# A helical minibinder on the surface of RsfS

The binder covered a patch of ribosomal silencing factor RsfS from Desulfobotulus where strands meet a helical segment and neighbouring loops. This surface is rich in aromatic and aliphatic side chains, with acidic residues among them. Every gain, loss or lack of change described here, like every structure, came from calculation and was not measured.

Target sequence: MYEDSEKSLIPFLEAACARKAENIVAMDLANLVSYADTFLVMSVNSTRQAKAVADHMRRKLKEVQIKPLGIDGVEEGQWVLMDYGDVVVHIFHEPVRSFYDLEGLWADAPRFAGELIATMAQKALESPDPEAEKEVFWEWEDDEAPEWEDEGEGDV

Starting binder: QKFLYNFRFMVKSNSKIVLIIAARMLMEAYEQIEKNPDKYSEREREELLEAIEELLEEVLKKLEKQ

Here is the predicted structure of the unmutated complex.
């Protein structure tokens, strides 16, 4: 059963829905890979929206003391990956989602939390967040930088 | 080719998870091209396989550094 896993998704889903991420799918990878229990996959309609979802999610999860291990792709906004350890968030600009087809790559991964996702998406539509319209500029925090070897010159 | 173009974005990633996904996709693509020799001219097939091998080598080198 997924009750505990679904509860762990609530802050992620709340943040994603508040910035109108669409087609949210939770995939159970716990028995398929060693580096995550859940892929939480979602779509956005622009690279700007991808950044807004990522920024809002980072801020809301920090409020509940959940910090990412790493974040990738946010500057381009085509595929943003937010690694929270047990949960890995994938925010795709929609055409890019179809190309990578993570759902097909892990067709064997059980899907779960569909009713919770639908409920939270509807709730967000009924109570829009006025901050959702603000332009977002991504800034890295000191403990969020992607692991770098291509800073390979070091600090010179 | 749009297929290979999208892989170049993945290979630039510093995320271990993106690189693992890229490796999985590249190996699957290699297998599909090998199993379906009639879908490509011999020249196209050689070019695709060589490009996939180069990208996979780059991905695996980056994963070793992780």
């Amino acid at each position: 059963m997924y009750e505990d896993s679904e509860k762990s998704l609530i802050p992620f889903l709340e943040a994603a829905c508040a910035r109108k991420a669409e087609n949210i799918v939770a995939m159970d990878l716990a028995n398929l890979v060693s580096y995550a229990d859940t892929f939480l996959v979602m779509s956005v309609n622009s690279t700007r929206q991808a950044k807004a979802v990522a920024d809002h999610m980072r801020r809301k999860l920090k409020e509940v003391q959940i910090k990412p291990l790493g974040i990738d792709g946010v500057e381009e906004g085509q595929w943003v990956l937010m690694d929270y350890g047990d949960v890995v968030v994938h925010i795709f600009h929609e055409p890019v989602r179809s190309f990578y087809d993570l759902e097909g790559l892990w067709a064997d991964a059980p899907r779960f939390a569909g009713e919770l996702i639908a409920t939270m998406a509807q709730k967000a539509l009924e109570s829009p967040d006025p901050e959702a319209e603000k332009e977002v500029f991504w800034e890295w925090e000191d403990d969020e930088a992607p692991e770098w070897e291509d800073e390979g010159e070091g600090d010179v | 080719q749009k297929f290979l173009y999208n892989f170049r974005f993945m290979v630039k990633s510093n995320s271990k998870i993106v690189l693992i996904i890229a490796a999985r996709m590249l190996m699957e693509a290699y297998e599909q091209i090998e199993k379906n020799p009639d879908k490509y001219s011999e020249r196209e097939r050689e070019e695709l396989l060589e490009a996939i091998e180069e990208l996979l080598e780059e991905v695996l080198k980056k994963l070793e550094k992780q």

Helix 1 of the binder lay against the target's F99, Y100 and W79, and the following loop reached the target's D72. Helix 2 ran from Y35 and the strand residues L81, D83 and V88 across W79 to L102, L105 and W106. Each round mutated the best binder so far, called the working design, and was compared with it.

## Helix 1, the loop and the edges of the site

Round 1 introduced F3H+N6D, and predicted binding was essentially unchanged. Both helix 1 positions had rested on the target's F99. D6 still did, while H3 only grazed it, suggesting that the phenylalanine contact mattered little. The starting binder remained the working design.

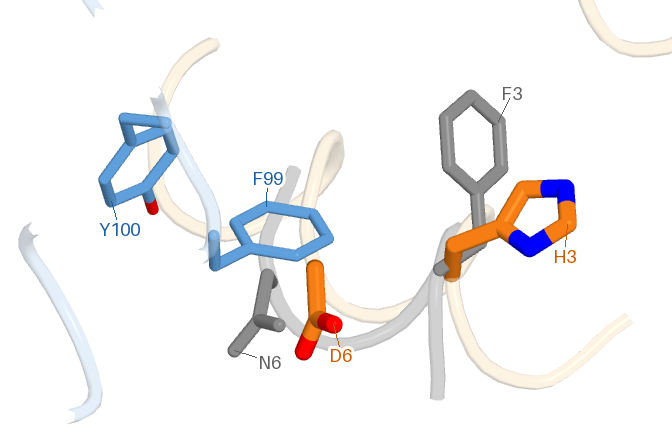
F3H+N6D beside target F99 and Y100, with old side chains in gray, new ones in orange and target residues in blue. In every panel, a dashed line is a polar contact in that particular model; a bond that most other predictions lack is treated as absent in the text.

In round 2, N6L+R24G ranked far lower and was discarded. No reliable pose emerged. R24, on helix 2, had lain against the target's W106 and hydrogen-bonded to the backbone of L105. Glycine can supply neither side-chain interaction and tends to destabilize helices, although the leucine replacing N6 beside F99 may also have contributed.

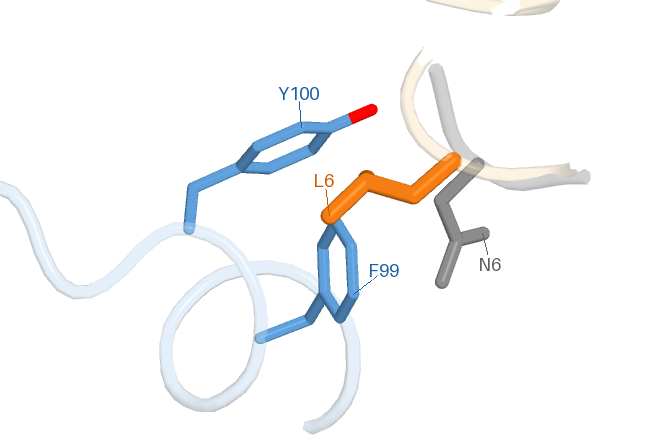
N6L, laid onto the earlier design's pose, with target F99 and Y100.

Round 3 tested S13E+I20V, which weakened predicted binding and was not kept. Its placement was uncertain. The binder's loop residue S13 had hydrogen-bonded to the target's D72, which a glutamate would be expected to repel. Valine also offered less surface to the target's Y35 than I20 had, so either mutation could have been responsible.

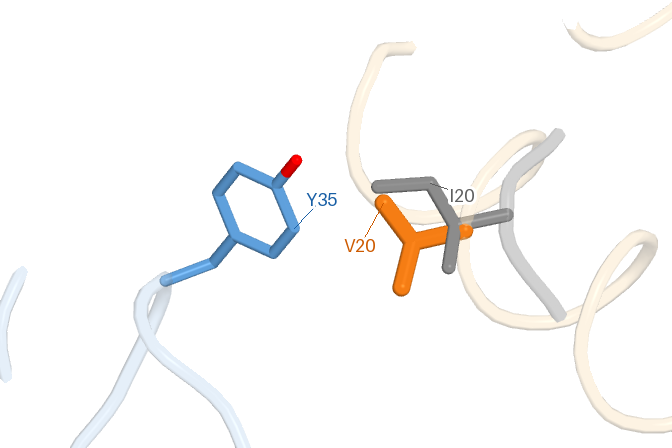
I20V next to target Y35.

S15R, in round 4, ranked lower and was dropped. The loop serine had sat against the target's D72, and arginine might seem a natural partner for that acid. The variant could not be positioned with confidence, however, so the cause remained unclear; the loop may have lacked room for a long side chain.

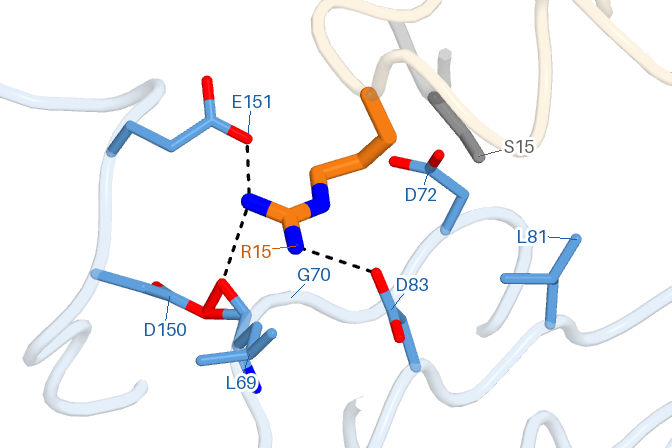
S15R with nearby target residues, including D72, L81 and D83.

## Helix 2 across the target's sheet

With V18M in round 5, predicted binding became stronger. V18 of helix 2 had touched only the target's W79, whereas methionine reached L81 as well, its longer, flexible chain probably filling this hydrophobic spot better. Elsewhere, the binder's N6 gained contact with Y100, F9 with W79 and I21 with F39, while N14 left the target's W148. This variant became the working design.

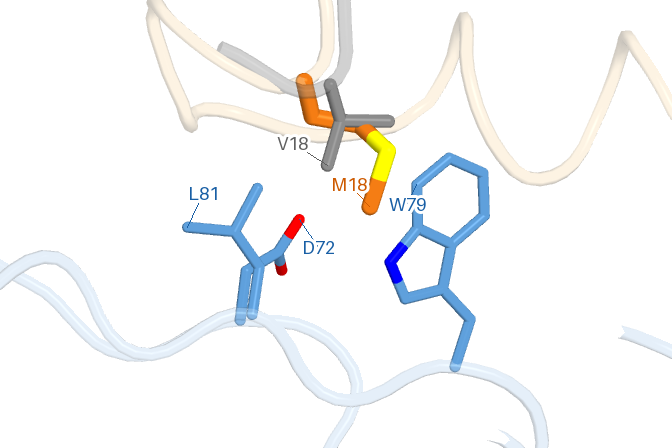
V18M among target D72, W79 and L81.

Round 6 combined F9R+I21T and ranked much lower, so neither mutation was retained. F9 of helix 1 had lain on the target's E76 and W79, and I21 of helix 2 had nestled among F39, W79, L102 and W106. Both mutations put polar groups in place of hydrophobic ones, and without a dependable pose their effects could not be separated.

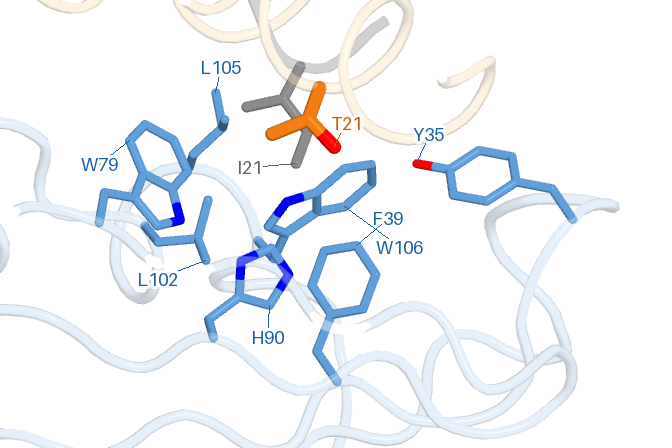
I21T with surrounding target residues, including F39, W79, L102 and W106.

Round 7 made the single mutation I21V, and predicted binding was weaker. Again the pose was unresolved. Valine is hydrophobic but one carbon shorter than isoleucine, which suggested that the largely aromatic pocket on the target needed to be filled fully. I21 stayed.

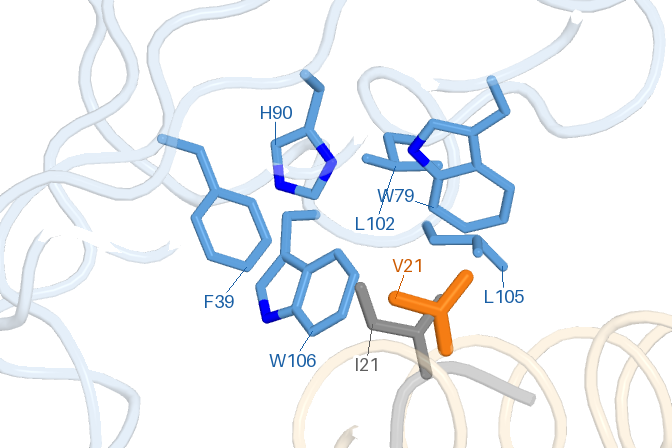
I21V facing the target pocket that includes F39, W79, L102 and W106.

R24A+E28I followed in round 8, ranked lower and was set aside. Further along helix 2, I28 settled against the target's L105, which E28 had only brushed. A24, however, lost the arginine's hydrogen bond and packing with L105 and scarcely reached W106. As in round 2, removing R24 accompanied a decline, though it was never tested alone.

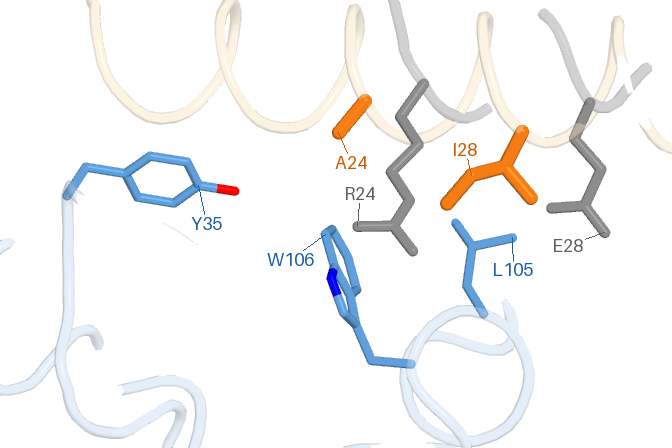
R24A+E28I near target Y35, L105 and W106.

In round 9, I17V left the ranking about the same. At this position early in helix 2, valine kept contact with the target's Y35, L81 and V88 and exchanged D83 for F39. The shortening that had been costly at position 21 was tolerated here, but the working design kept I17.

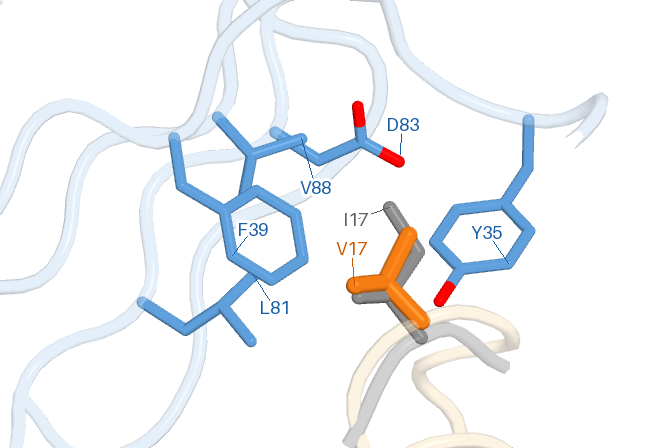
I17V among target Y35, F39, L81, D83 and V88.

## Both helices around the target's W79 and Y100

Round 10 paired N6M+S15K, and predicted binding was far weaker. The variant, which had no trustworthy pose, was abandoned. N6 had contacted the target's F99 and Y100, with a backbone hydrogen bond to the latter, and S15 had adjoined D72. Lysine echoed the arginine of round 4 and methionine the leucine of round 2, so either long side chain may have interfered.

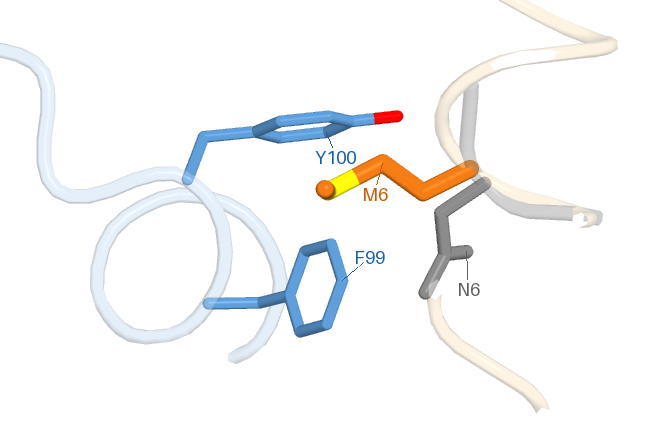
N6M, superimposed on the earlier design's pose, with target F99 and Y100.

Round 11 brought M10P+I20L, which ranked higher and became the working design. P10 in helix 1 touched the target's W79 and Y100, as methionine had, and L20 stayed on Y35. The binder's M25 moved from L105 to W79 and E28 settled on L105, while N6 lost its packing on Y100 and I21 lost L102. These shifts did not clearly explain the gain. Proline can stack against aromatic rings and leucine favors helices, but neither mutation was isolated.

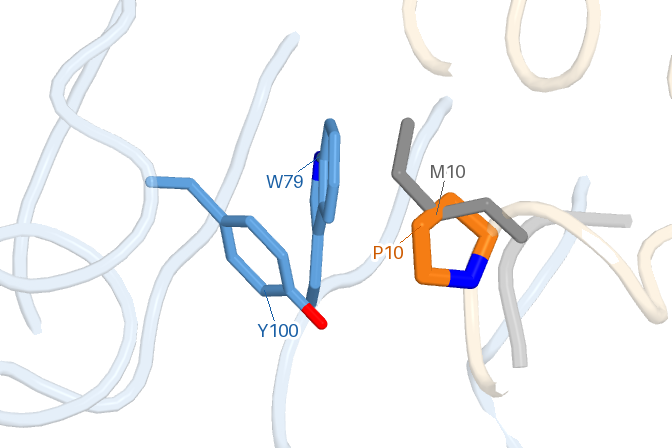
M10P against target W79 and Y100.

I21T alone, in round 12, made predicted binding much weaker and was rejected. Threonine retained the target's W79 but lost F39 and W106, and renewed contact between the binder's M25 and L105 did not compensate. A shorter side chain bearing a hydroxyl apparently suited this nonpolar pocket poorly.

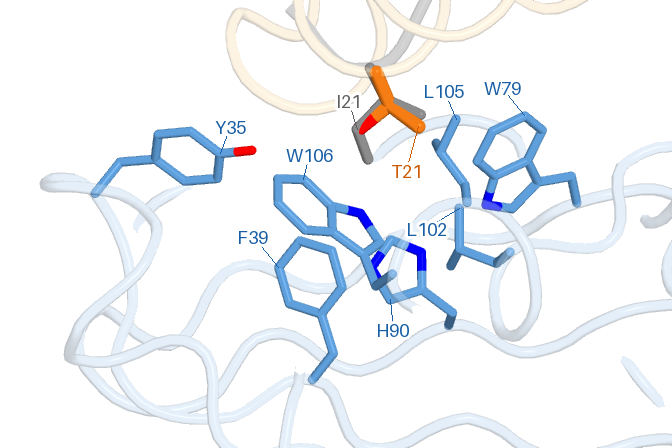
I21T within the target pocket that includes F39, W79 and W106.

In round 13, F9R+M25L gave stronger predicted binding, and both mutations were carried forward. Where F9 had rested on the target's E76 and W79, R9 formed a salt bridge with D72 and a hydrogen bond to the W79 backbone. L25 in helix 2 kept methionine's contacts with W79 and Y100 and added L105. Either could have driven the gain. Together with round 12, this pointed to I21T as the likelier liability in round 6.

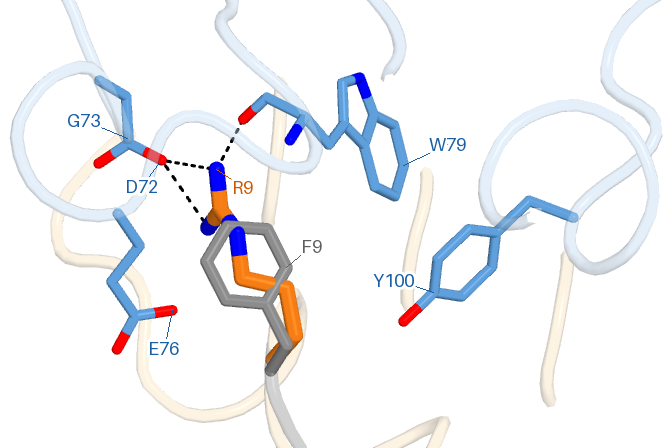
F9R with target D72, G73, E76, W79 and Y100.

## The rim and the aromatic pocket

Round 14 tried I17V+E28Y, which ranked far lower and was not adopted. The tyrosine extended beyond the target's L105 to D101 and G104, and the pose shifted. V17 held only Y35, losing L81, D83 and V88. The binder's N6 left F99 and Y100 for Q78, and P10 lost Y100. Since I17V had been neutral in an earlier background, the bulky tyrosine was the more plausible cause, though this remained an inference.

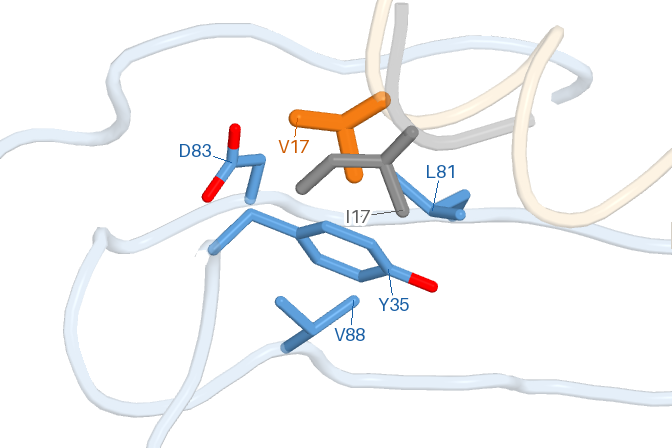
I17V with target Y35, L81, D83 and V88.

For N6P+S15N, in round 15, predicted binding held roughly level. P6 preserved the contact with the target's F99 and the backbone hydrogen bond to Y100, and also leaned on Y100. N15 stayed against D72. Both positions seemed to accept compact replacements, and the working design was left as it was.

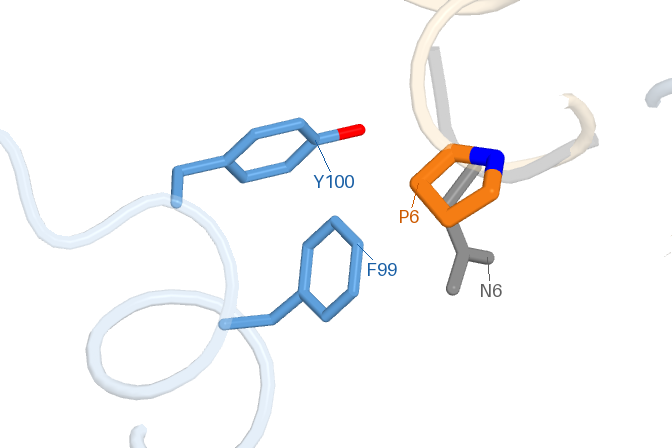
N6P beside target F99 and Y100.

Round 16 returned to I21T, now alongside R9 and L25, and it again ranked far lower. Threonine once more lost the target's F39 and W106. The binder's R9 also gave up D72 and the W79 backbone for a salt bridge with E76 and contact with Q78, suggesting that a poorly filled pocket could unsettle helix 1. I21 was retained.

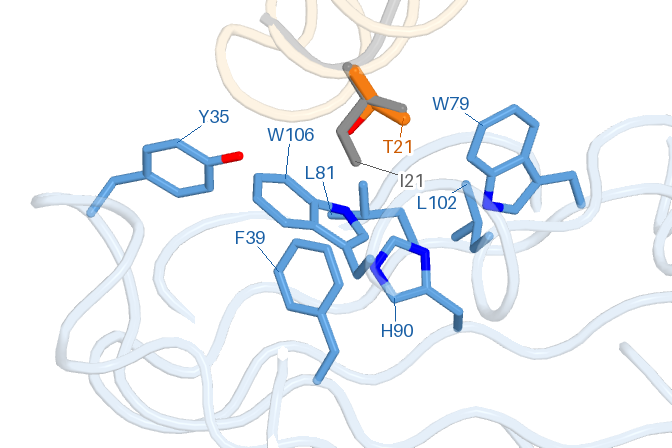
I21T with target residues including F39, W79, L81 and W106.

In round 17, L20W weakened predicted binding and was not taken up. Tryptophan lay on the target's Y35 just as leucine had, adding bulk but no new partner. The contacts did not otherwise account for the decline.

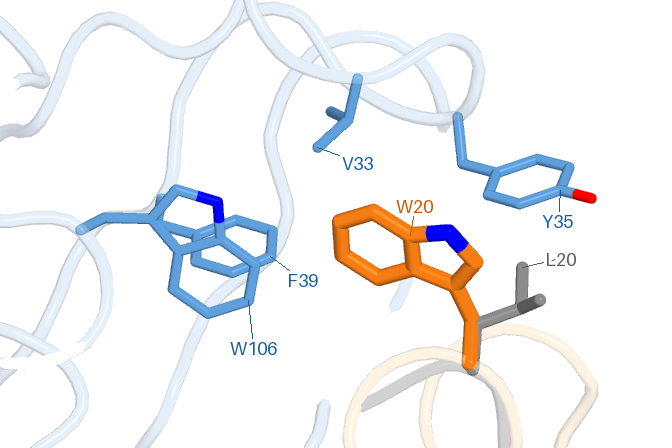
L20W near target V33, Y35, F39 and W106.

## The interface as a whole

The best design overall came from round 13 and carried F9R+M10P+V18M+I20L+M25L. It ranked far higher than the starting binder, and its interface was modelled with confidence.

Final binder: QKFLYNFRRPVKSNSKIMLLIAARLLMEAYEQIEKNPDKYSEREREELLEAIEELLEEVLKKLEKQ

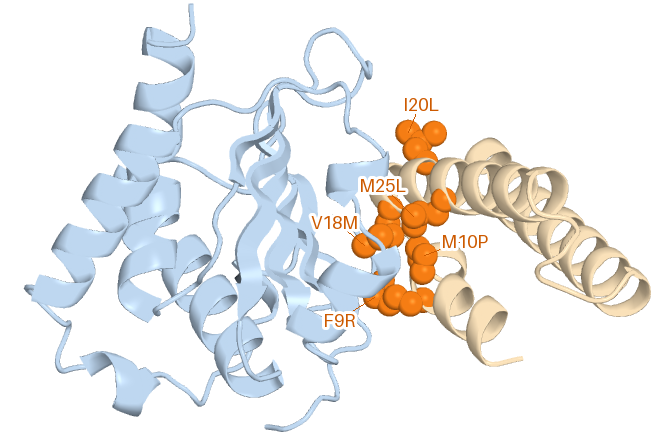
The final complex, with the target in pale blue, the binder in pale orange and side chains that differ from the start as orange spheres.

The predictions favored a hydrophobic face on binder helix 2, built around the target's W79. Position 21 had the clearest requirement, preferring isoleucine to valine or threonine against F39, W79 and W106. Methionine at 18 bridged W79 and L81, while position 17 needed a branched aliphatic residue near Y35, L81 and V88, with valine tolerated on its own. Leucine at 20 and 25 and proline at 10 fitted well, although each arrived with another mutation.

Around this core, the predictions favored specific polar contacts: binder R9 and S13 with the target's D72, and binder R24 with the L105 backbone beside W106. Compact residues suited binder positions 6 and 15. They argued against shrinking position 21, arginine at 15 and tryptophan at 20. On the weaker evidence of paired mutations, they also disfavored removing R24, an acid at 13, leucine or methionine at 6, lysine at 15 and tyrosine at 28.